Designing a minibinder against a TonB C-terminal domain-containing protein

The surface our binder covered was a stretch of beta strands and neighbouring loops, rich in aromatic side chains and prolines. It belonged to a TonB C-terminal domain-containing protein from a Candidatus Rokubacteria bacterium. Every structure and outcome you will hear about was computed, and none was measured at the bench.

Here is the target: MLSAVALAVLGLIDSATAQALHTQVANSLRVEWQRTTSLGGRPAIEGYVYNDSQFRIGGVRLRVEILDGSNQVVGETFGWVYGNIASRGRWPFSMPPPPADKSFRVAVESFHLVAREALGESP

And here is the starting binder, 93 residues long: MKIIKEKQDIPNGKLYVTPIEFEGIDYYLLLHDYDNEPPIVMVIIDEGDGNPDPVSLSSDPDDPEYLKLFYDELKKKVPEEVIEVVKEILKEL

Modelled complex:
Amino acid sequence: MLSAVALAVLGLIDSATAQALHTQVANSLRVEWQRTTSLGGRPAIEGYVYNDSQFRIGGVRLRVEILDGSNQVVGETFGWVYGNIASRGRWPFSMPPPPADKSFRVAVESFHLVAREALGESP
Amino acid sequence: MKIIKEKQDIPNGKLYVTPIEFEGIDYYLLLHDYDNEPPIVMVIIDEGDGNPDPVSLSSDPDDPEYLKLFYDELKKKVPEEVIEVVKEILKEL
């Protein structure tokens, strides 16, 4: 009993530590974006994901929540950010826009940690 | 450098990526082929300073009027040698 409980607690501590670090980095990510029509006449969302953490991250997936007039989520779509985003760096993205008659919000849905790094490393 | 290096299936489409290195600068040609939307073509200019600069096209790359706009924007930021590679890759997609 005690050995099995001790092993489970140690496993939970390792998971909790990894999740706490991941949450800390997630709180350091910002998405800035705008609708654009500047090239080709079709609207898009273009912007950047800023990584204010000390870690290189990758696999960034954006979630766009589409809102009605009562700010209820009535749909979703996704964006993808190619490459790794350096510690204290940013990386651009472009994606199709949600319907023009609806509000929306954009956030990072998922990512993974790549490495703790010194400033200025290339992907 | 005319090689399309990778294709990735993503939940709402496909991503085609061609890295191009020229004179110490990395350029990434991206084609995001989203389901039920016109594709988005982007060139990302990465000088290794953590602050890459994009040029993007938000319409069908088979439309010559929109491609002209895209190449005109590329000319402002990207060497002609790299633009010729971009043109070659886009013809083959």
């Amino acid at each position: 009993m005690l050995s099995a409980v001790a092993l489970a607690v140690l496993g939970l501590i390792d998971s909790a530590t990894a999740q706490a670090l991941h949450t800390q980095v997630a709180n350091s990510l910002r998405v800035e974006w705008q609708r654009t029509t500047s090239l080709g006449g079709r609207p898009a969302i273009e912007g950047y994901v800023y990584n204010d953490s000390q870690f290189r991250i990758g696999g960034v997936r954006l979630r766009v929540e589409i809102l009605d007039g009562s700010n209820q989520v009535v749909g979703e779509t996704f964006g993808w950010v190619y490459g790794n985003i350096a510690s204290r760096g940013r990386w651009p993205f472009s994606m199709p826009p949600p319907p023009a008659d609806k509000s929306f919000r954009v956030a990072v849905e998922s990512f993974h940690l790549v490495a703790r790094e010194a400033l200025g490393e290339s992907p | 450098m005319k090689i399309i290096k990778e294709k990735q299936d993503i939940p709402n489409g496909k991503l085609y990526v061609t890295p191009i290195e020229f004179e110490g600068i990395d350029y990434y040609l991206l084609l995001h082929d989203y389901d039920n939307e016109p594709p988005i073509v982007m060139v990302i200019i990465d000088e290794g300073d953590g602050n890459p600069d994009p040029v993007s096209l938000s319409s069908d790359p088979d439309d010559p009027e929109y491609l002209k706009l895209f190449y005109d924007e590329l000319k402002k930021k990207v060497p002609e040698e790299v633009i010729e590679v971009v043109k070659e890759i886009l013809k083959e997609l």

The binder laid its own strands across that surface, reaching the target's W80 and Y82 with its first three and the stretch from R90 to P96 mainly with its fourth. A script chose the mutations, always in the binder, and each trial was built on the best design so far and compared with it.

Trial 1. We began with L69F, in the binder's helix, where leucine only grazed the target's L39. In simulations of the complex, the variant was predicted to bind about as favorably as the starting design. Phenylalanine did settle against L39, but the binder's L57 and E73 lost touch with that same residue, so one contact probably just replaced others. Leucine stayed.

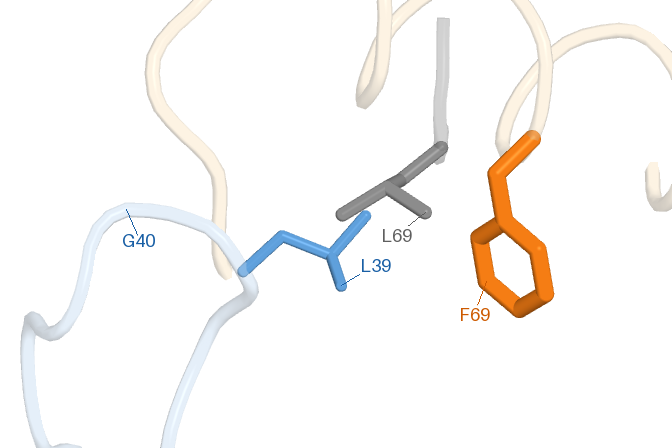
L69F beside the target's L39 and G40, with the old side chain gray, the new one orange and target residues blue, as in all the close-ups. Each close-up shows one of several predicted models, with close polar atoms joined by dashes; the text goes by what most predictions agree on, which may be fewer bonds.

Trial 2. P52D changed a loop proline that rested against the target's R90, W91 and P92. Predicted affinity turned out lower. Aspartate merely brushed R90, and the backbone hydrogen bond between the binder's G50 and R90 disappeared. A flexible, charged residue was presumably a poor substitute for a ring that both shaped the loop and covered nonpolar surface. We kept proline.

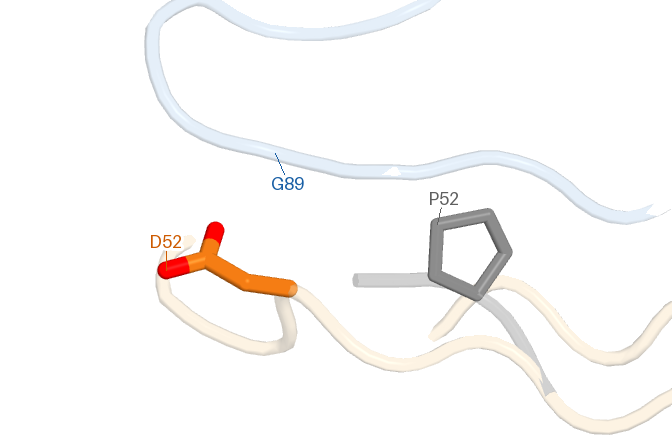
P52D near the target's G89, with the old binder laid onto the new pose.

Trial 3. I44Q changed a fourth-strand isoleucine lying on the target's W91 and P92. The variant was predicted to bind far less avidly than the best design so far, and was dropped. It could not be placed reliably on the target, so we had no new contacts to read. My inference is that those two rings favored a nonpolar partner over an amide.

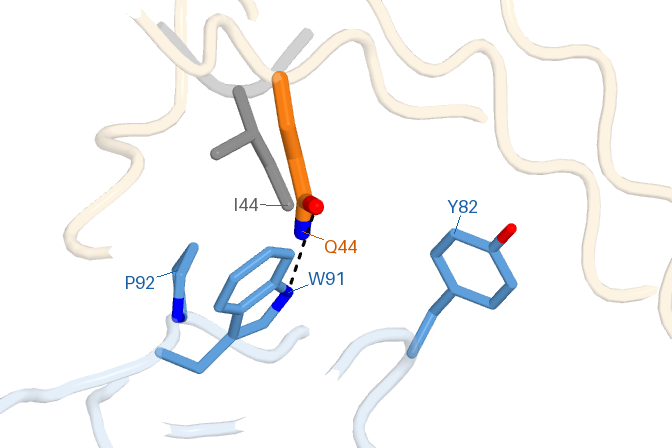
I44Q with the target's Y82, W91 and P92.

Trial 4. E37W replaced a loop glutamate that leaned on the target's P96. The modelled complex was more favorable than that of the best design so far. Tryptophan kept P96 and also reached the target's P43 and P97. Proline rings sit well against aromatic faces, so the broad indole probably suited this patch better than a carboxylate. E37W was carried forward.

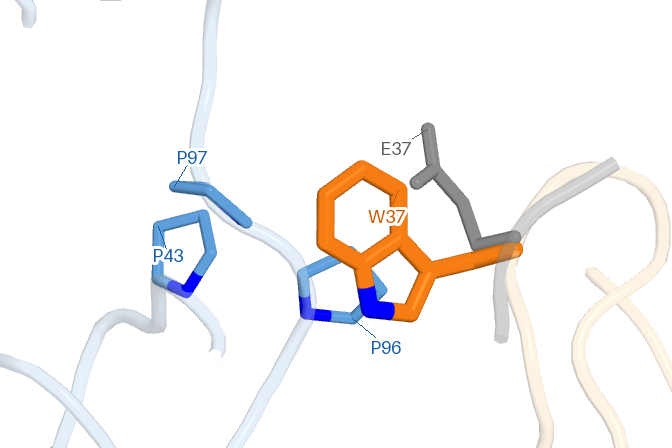
E37W with the target's P43, P96 and P97.

Trial 5. Q8Y sat in the first strand, where glutamine skimmed the target's W80 and Y82. Computed affinity was essentially unchanged. The new tyrosine lay against Y82, and the binder's E6 gained a hydrogen bond to that residue. These contacts did not explain the lack of gain, and glutamine stayed.

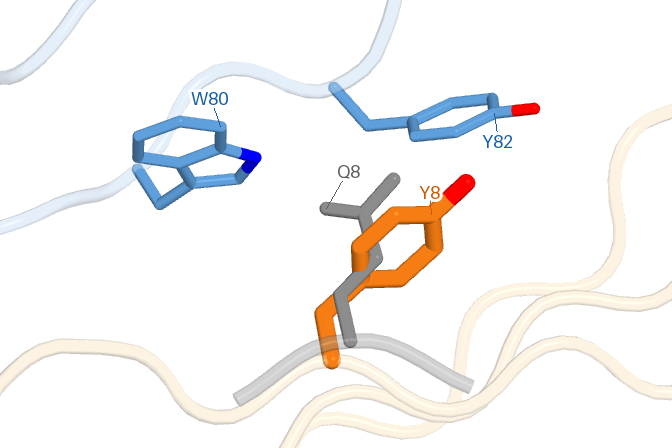
Q8Y with the target's W80 and Y82.

Trial 6. Q8R put arginine in place of the same glutamine, at the fringe of the target's W80 and Y82. This variant was expected to bind about as well as the best design so far. Arginine also rested on Y82. With an aromatic and a charged residue faring alike, the position seemed to contribute little, and we left it alone.

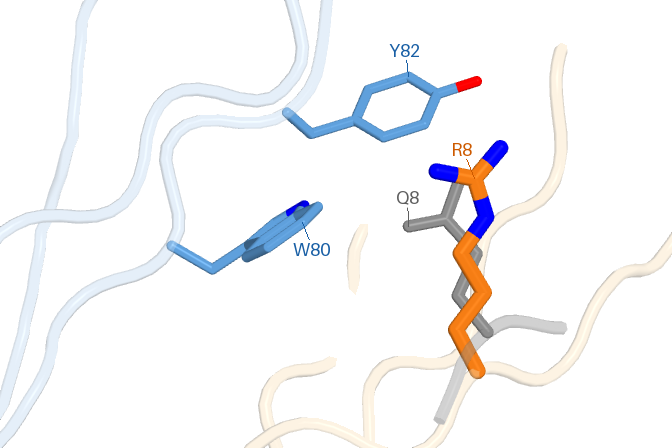
Q8R with the target's W80 and Y82.

Trial 7. S56N changed a fifth-strand serine. It had hydrogen-bonded to the target's E46 in the starting model, but by now only grazed the target's L39. In simulation, the variant was predicted to bind more favorably than the best design so far. Asparagine nestled against E46 and hydrogen-bonded to it, plausibly because its amide reached the carboxylate more easily. Elsewhere, the binder's N12 gained a hydrogen bond to the target's W80, while the binder's Y66 lost one to the target's backbone. S56N was carried forward.

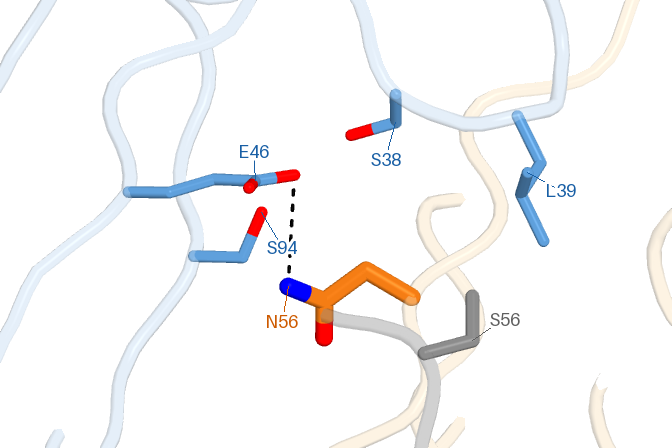
S56N with the target's S38, L39, E46 and S94.

Trial 8. Q8R, I10R, I44T and E73S came together. On the target, Q8 had brushed Y82, I10 had covered W80, I44 had lain on W91 and P92, and E73 had touched L39. Predicted affinity fell sharply, and the set was discarded. No trustworthy arrangement of the complex emerged. Q8R alone had been neutral, and I suspect the loss of two isoleucines facing tryptophans, but the trial could not apportion blame.

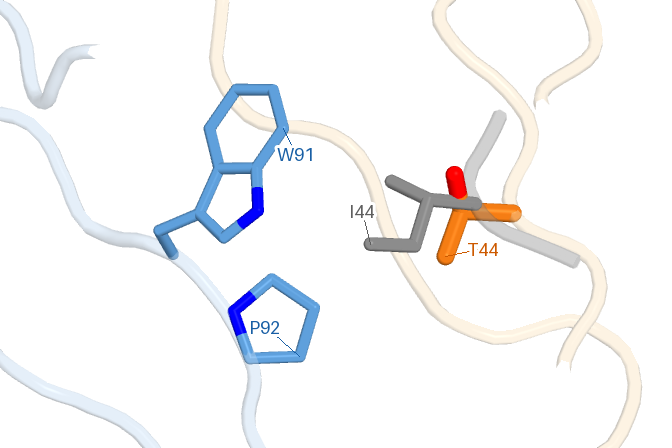
I44T, one of the mutations in this trial, with the target's W91 and P92.

Trial 9. P52I returned to the loop proline on the target's W91 and P92. The variant was predicted to bind far less avidly than the best design so far. Isoleucine still touched both residues, and the binder's D53 even gained a salt bridge to the target's R90. But the binder's Y28 and D46 let go of W91, and its N51 lost a hydrogen bond to R90. Proline, which we kept, apparently helped position the residues around it.

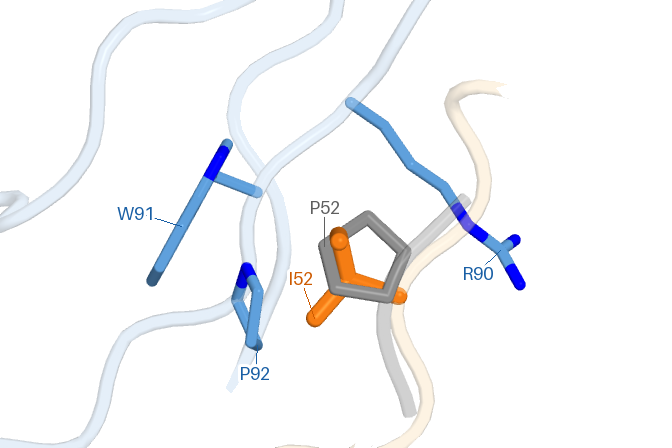
P52I with the target's R90, W91 and P92.

Trial 10. G50N changed a loop glycine whose backbone hydrogen-bonded to the backbone of the target's R90. In simulations, the variant was predicted to bind less favorably than the best design so far. Asparagine preserved that bond and added contact with the target's A86, though the binder's N12 lost its hydrogen bond to the target's W80. The local contacts did not account for the drop; perhaps the loop needed glycine's freedom to bend. Glycine stayed.

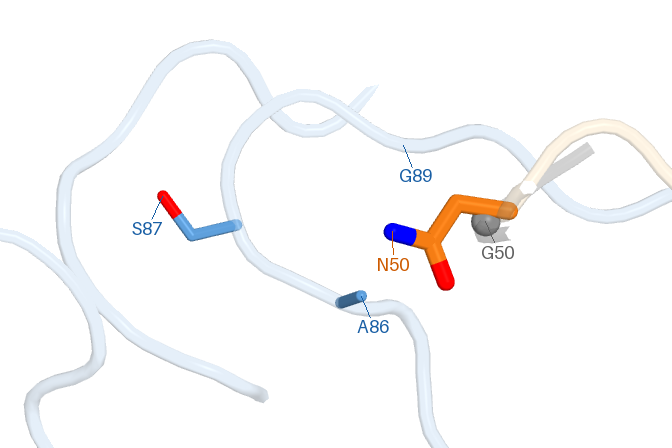
G50N with the target's A86, S87 and G89.

Trial 11. L30I swapped a third-strand leucine, resting on the target's Y82, for its isomer. Modelled affinity came out lower. Isoleucine still met Y82, and the binder's H32 gained a hydrogen bond to it, but the binder's V17 and Y28 both lost contact with that ring. Branching nearer the backbone may have disturbed the nonpolar cluster around it. We kept leucine.

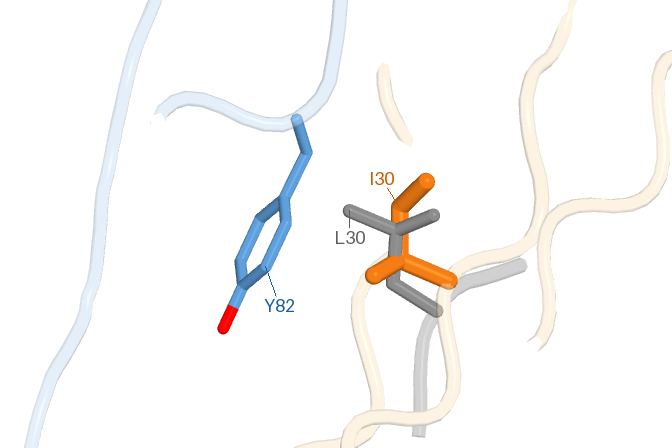
L30I with the target's Y82.

Trial 12. D46W replaced a fourth-strand aspartate lying against the target's W91. The variant was expected to bind much more weakly than the best design so far, and was set aside. Tryptophan also touched W91, but the binder's M42 came off the target's P92 and its N12 lost the hydrogen bond to the target's W80. The extra bulk may have nudged the binder out of position.

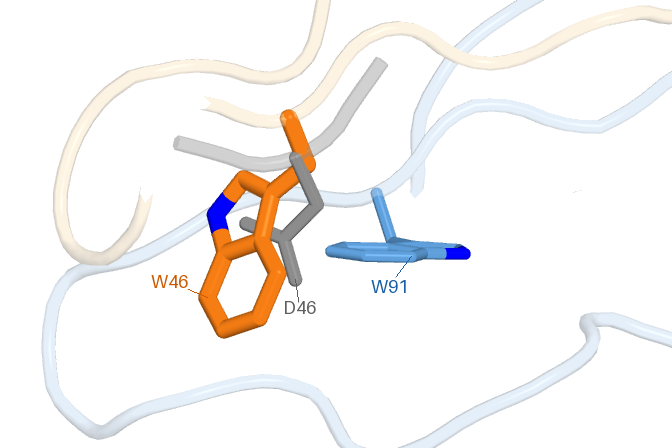
D46W with the target's W91.

Trial 13. I10V took one carbon off the first-strand isoleucine covering the target's W80. In simulations, the variant was predicted to bind far less favorably than the best design so far. Valine still reached W80, but the binder's N12 lost its hydrogen bond there and its L15 left the target's Y82. Side-chain size may have mattered for seating this edge, though the contacts hardly explained so large a fall. Isoleucine stayed.

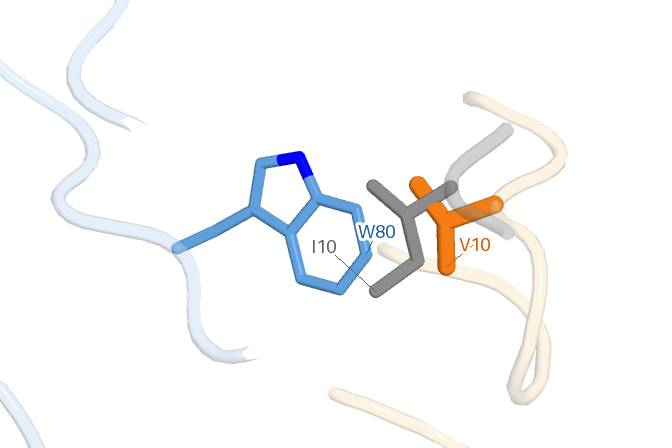
I10V with the target's W80.

Trial 14. I10F, P11E, H32Q and P54Y came together. I10 and P11 had rested on the target's W80, H32 had grazed it, and P54 had touched the target's P92. Predicted affinity turned out higher. On the target, phenylalanine now covered W80, glutamate formed a salt bridge with R61, and glutamine hydrogen-bonded to S94. Tyrosine spread over E46, Y48 and P92 and hydrogen-bonded to E46. The binder's Y34 also gained a hydrogen bond to the backbone of W80. Broader aromatic coverage and matched polar partners could both have helped, but no mutation was tested alone. All four were carried forward.

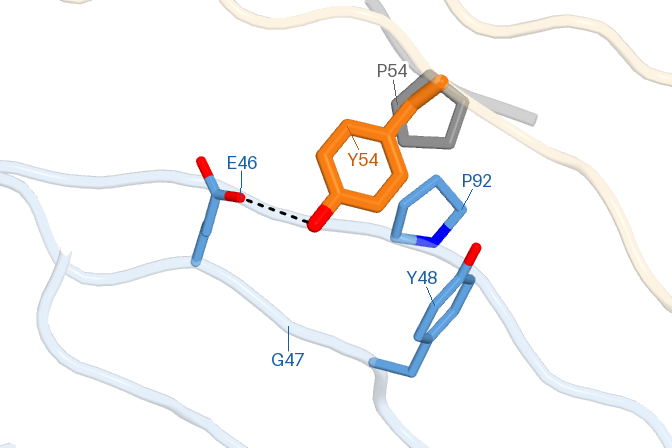
P54Y, one of the mutations in this trial, with the target's E46, G47, Y48 and P92.

Trial 15. Y28N, L30E, W37K and I44Q were combined. On the target, Y28 had touched Y82 and W91, L30 had met Y82, W37 had covered P43, P96 and P97, and I44 had lain on W91 and P92. The variant was predicted to bind far less avidly than the best design so far, and was discarded. The binder shifted, its new glutamate just skimmed the target's R42, and the other three found no lasting partner. Polar replacements probably stripped away the nonpolar footing, though I44Q alone had already been very costly.

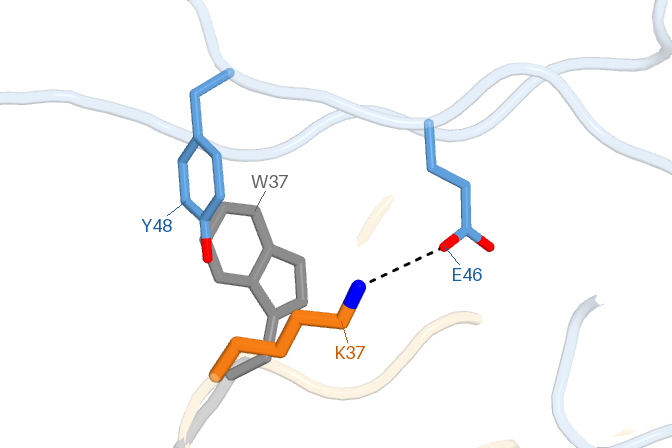
W37K, one of the mutations in this trial, near the target's E46 and Y48, with the old binder laid onto the new pose.

Trial 16. P52L changed the proline that now lay on the target's R90, W91 and P92, with a backbone hydrogen bond to the target's Y48. In the modelled complex, the variant was predicted to bind less favorably than the best design so far. Leucine touched W91 and made backbone hydrogen bonds to R90, but lost P92 and Y48, and the binder's D46 left W91. As with aspartate and isoleucine, the loop probably missed proline's shape, so proline stayed.

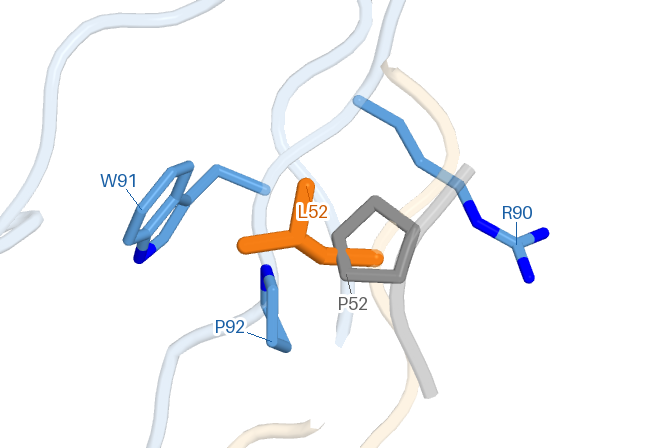
P52L with the target's R90, W91 and P92.

Trial 17. L69M revisited the helix leucine that lightly touched the target's L39. Computed affinity was about the same. Methionine made fuller contact with L39, as phenylalanine had, suggesting that extra coverage at this edge was worth little. We kept leucine.

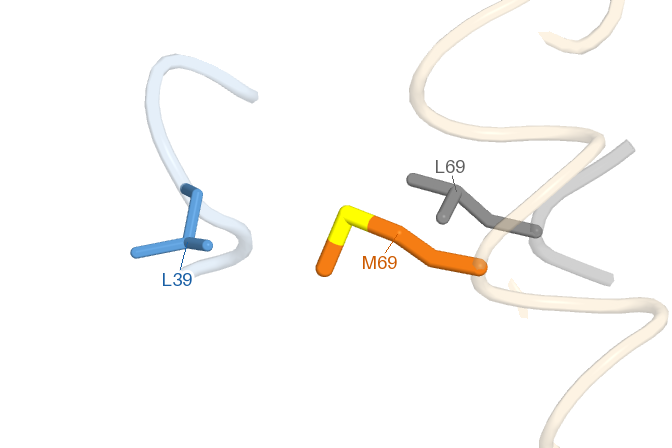
L69M with the target's L39.

Trial 18. L15Y changed a second-strand leucine sitting on the target's Y82. The variant was expected to bind less avidly than the best design so far. Tyrosine kept that contact, but the binder's Q32 traded its hydrogen bond with the target's S94 for one with the backbone of W80, and the binder's S58 lost its bond to the target's R42. The larger ring may have altered how the binder sat. Leucine stayed.

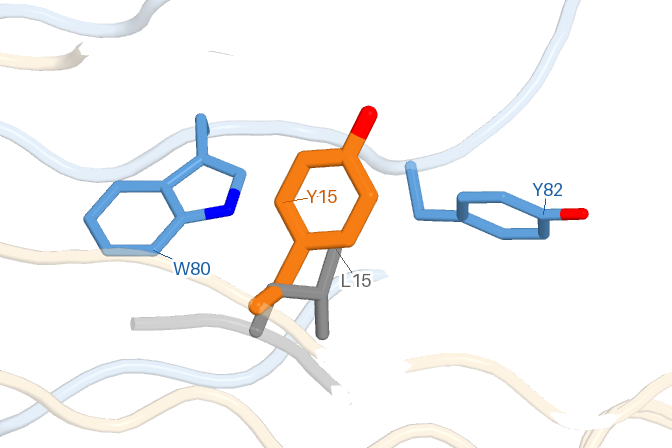
L15Y with the target's W80 and Y82.

The best design overall was therefore the one from trial 14, carrying I10F, P11E, H32Q, E37W, P54Y and S56N. It was predicted to bind far better than the starting design, with a confidently modelled interface.

Here is its sequence: MKIIKEKQDFENGKLYVTPIEFEGIDYYLLLQDYDNWPPIVMVIIDEGDGNPDYVNLSSDPDDPEYLKLFYDELKKKVPEEVIEVVKEILKEL

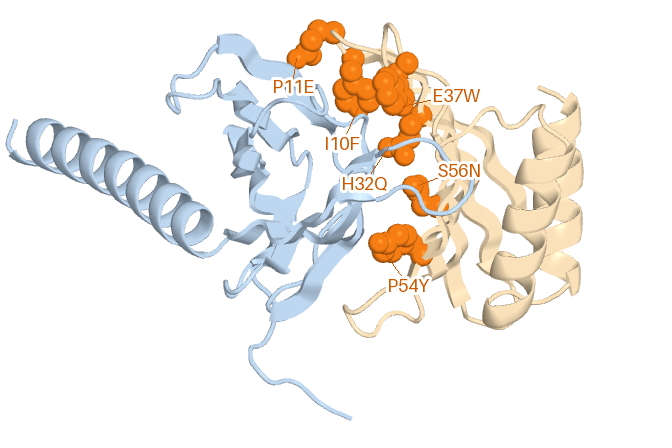
The whole final complex, with the target pale blue, the binder pale orange and the side chains that differ from the start as orange spheres.

So what did this target want? The predictions favored well-fitted nonpolar side chains over its exposed rings. That meant isoleucine at binder position 44 for the target's W91 and P92, tryptophan at 37 for its proline patch, leucines at 15 and 30 for its Y82, and something larger than valine at 10 for its W80. In the binder's loop along the target's R90, they favored keeping G50 and P52.

Around that core, they favored polar partners, most clearly the binder's N56 for the target's E46. The binder's Y54 for E46, E11 for the target's R61 and Q32 for the target's S94 were supported only as a group, together with F10. Binder positions 8 and 69 were indifferent to the substitutions tried.

The predictions argued against polar residues at binder position 44, added bulk at 15 or 46, and replacing the proline at 52. A new contact was often not enough: the favored designs added contacts while keeping their hold on the target's aromatic rings.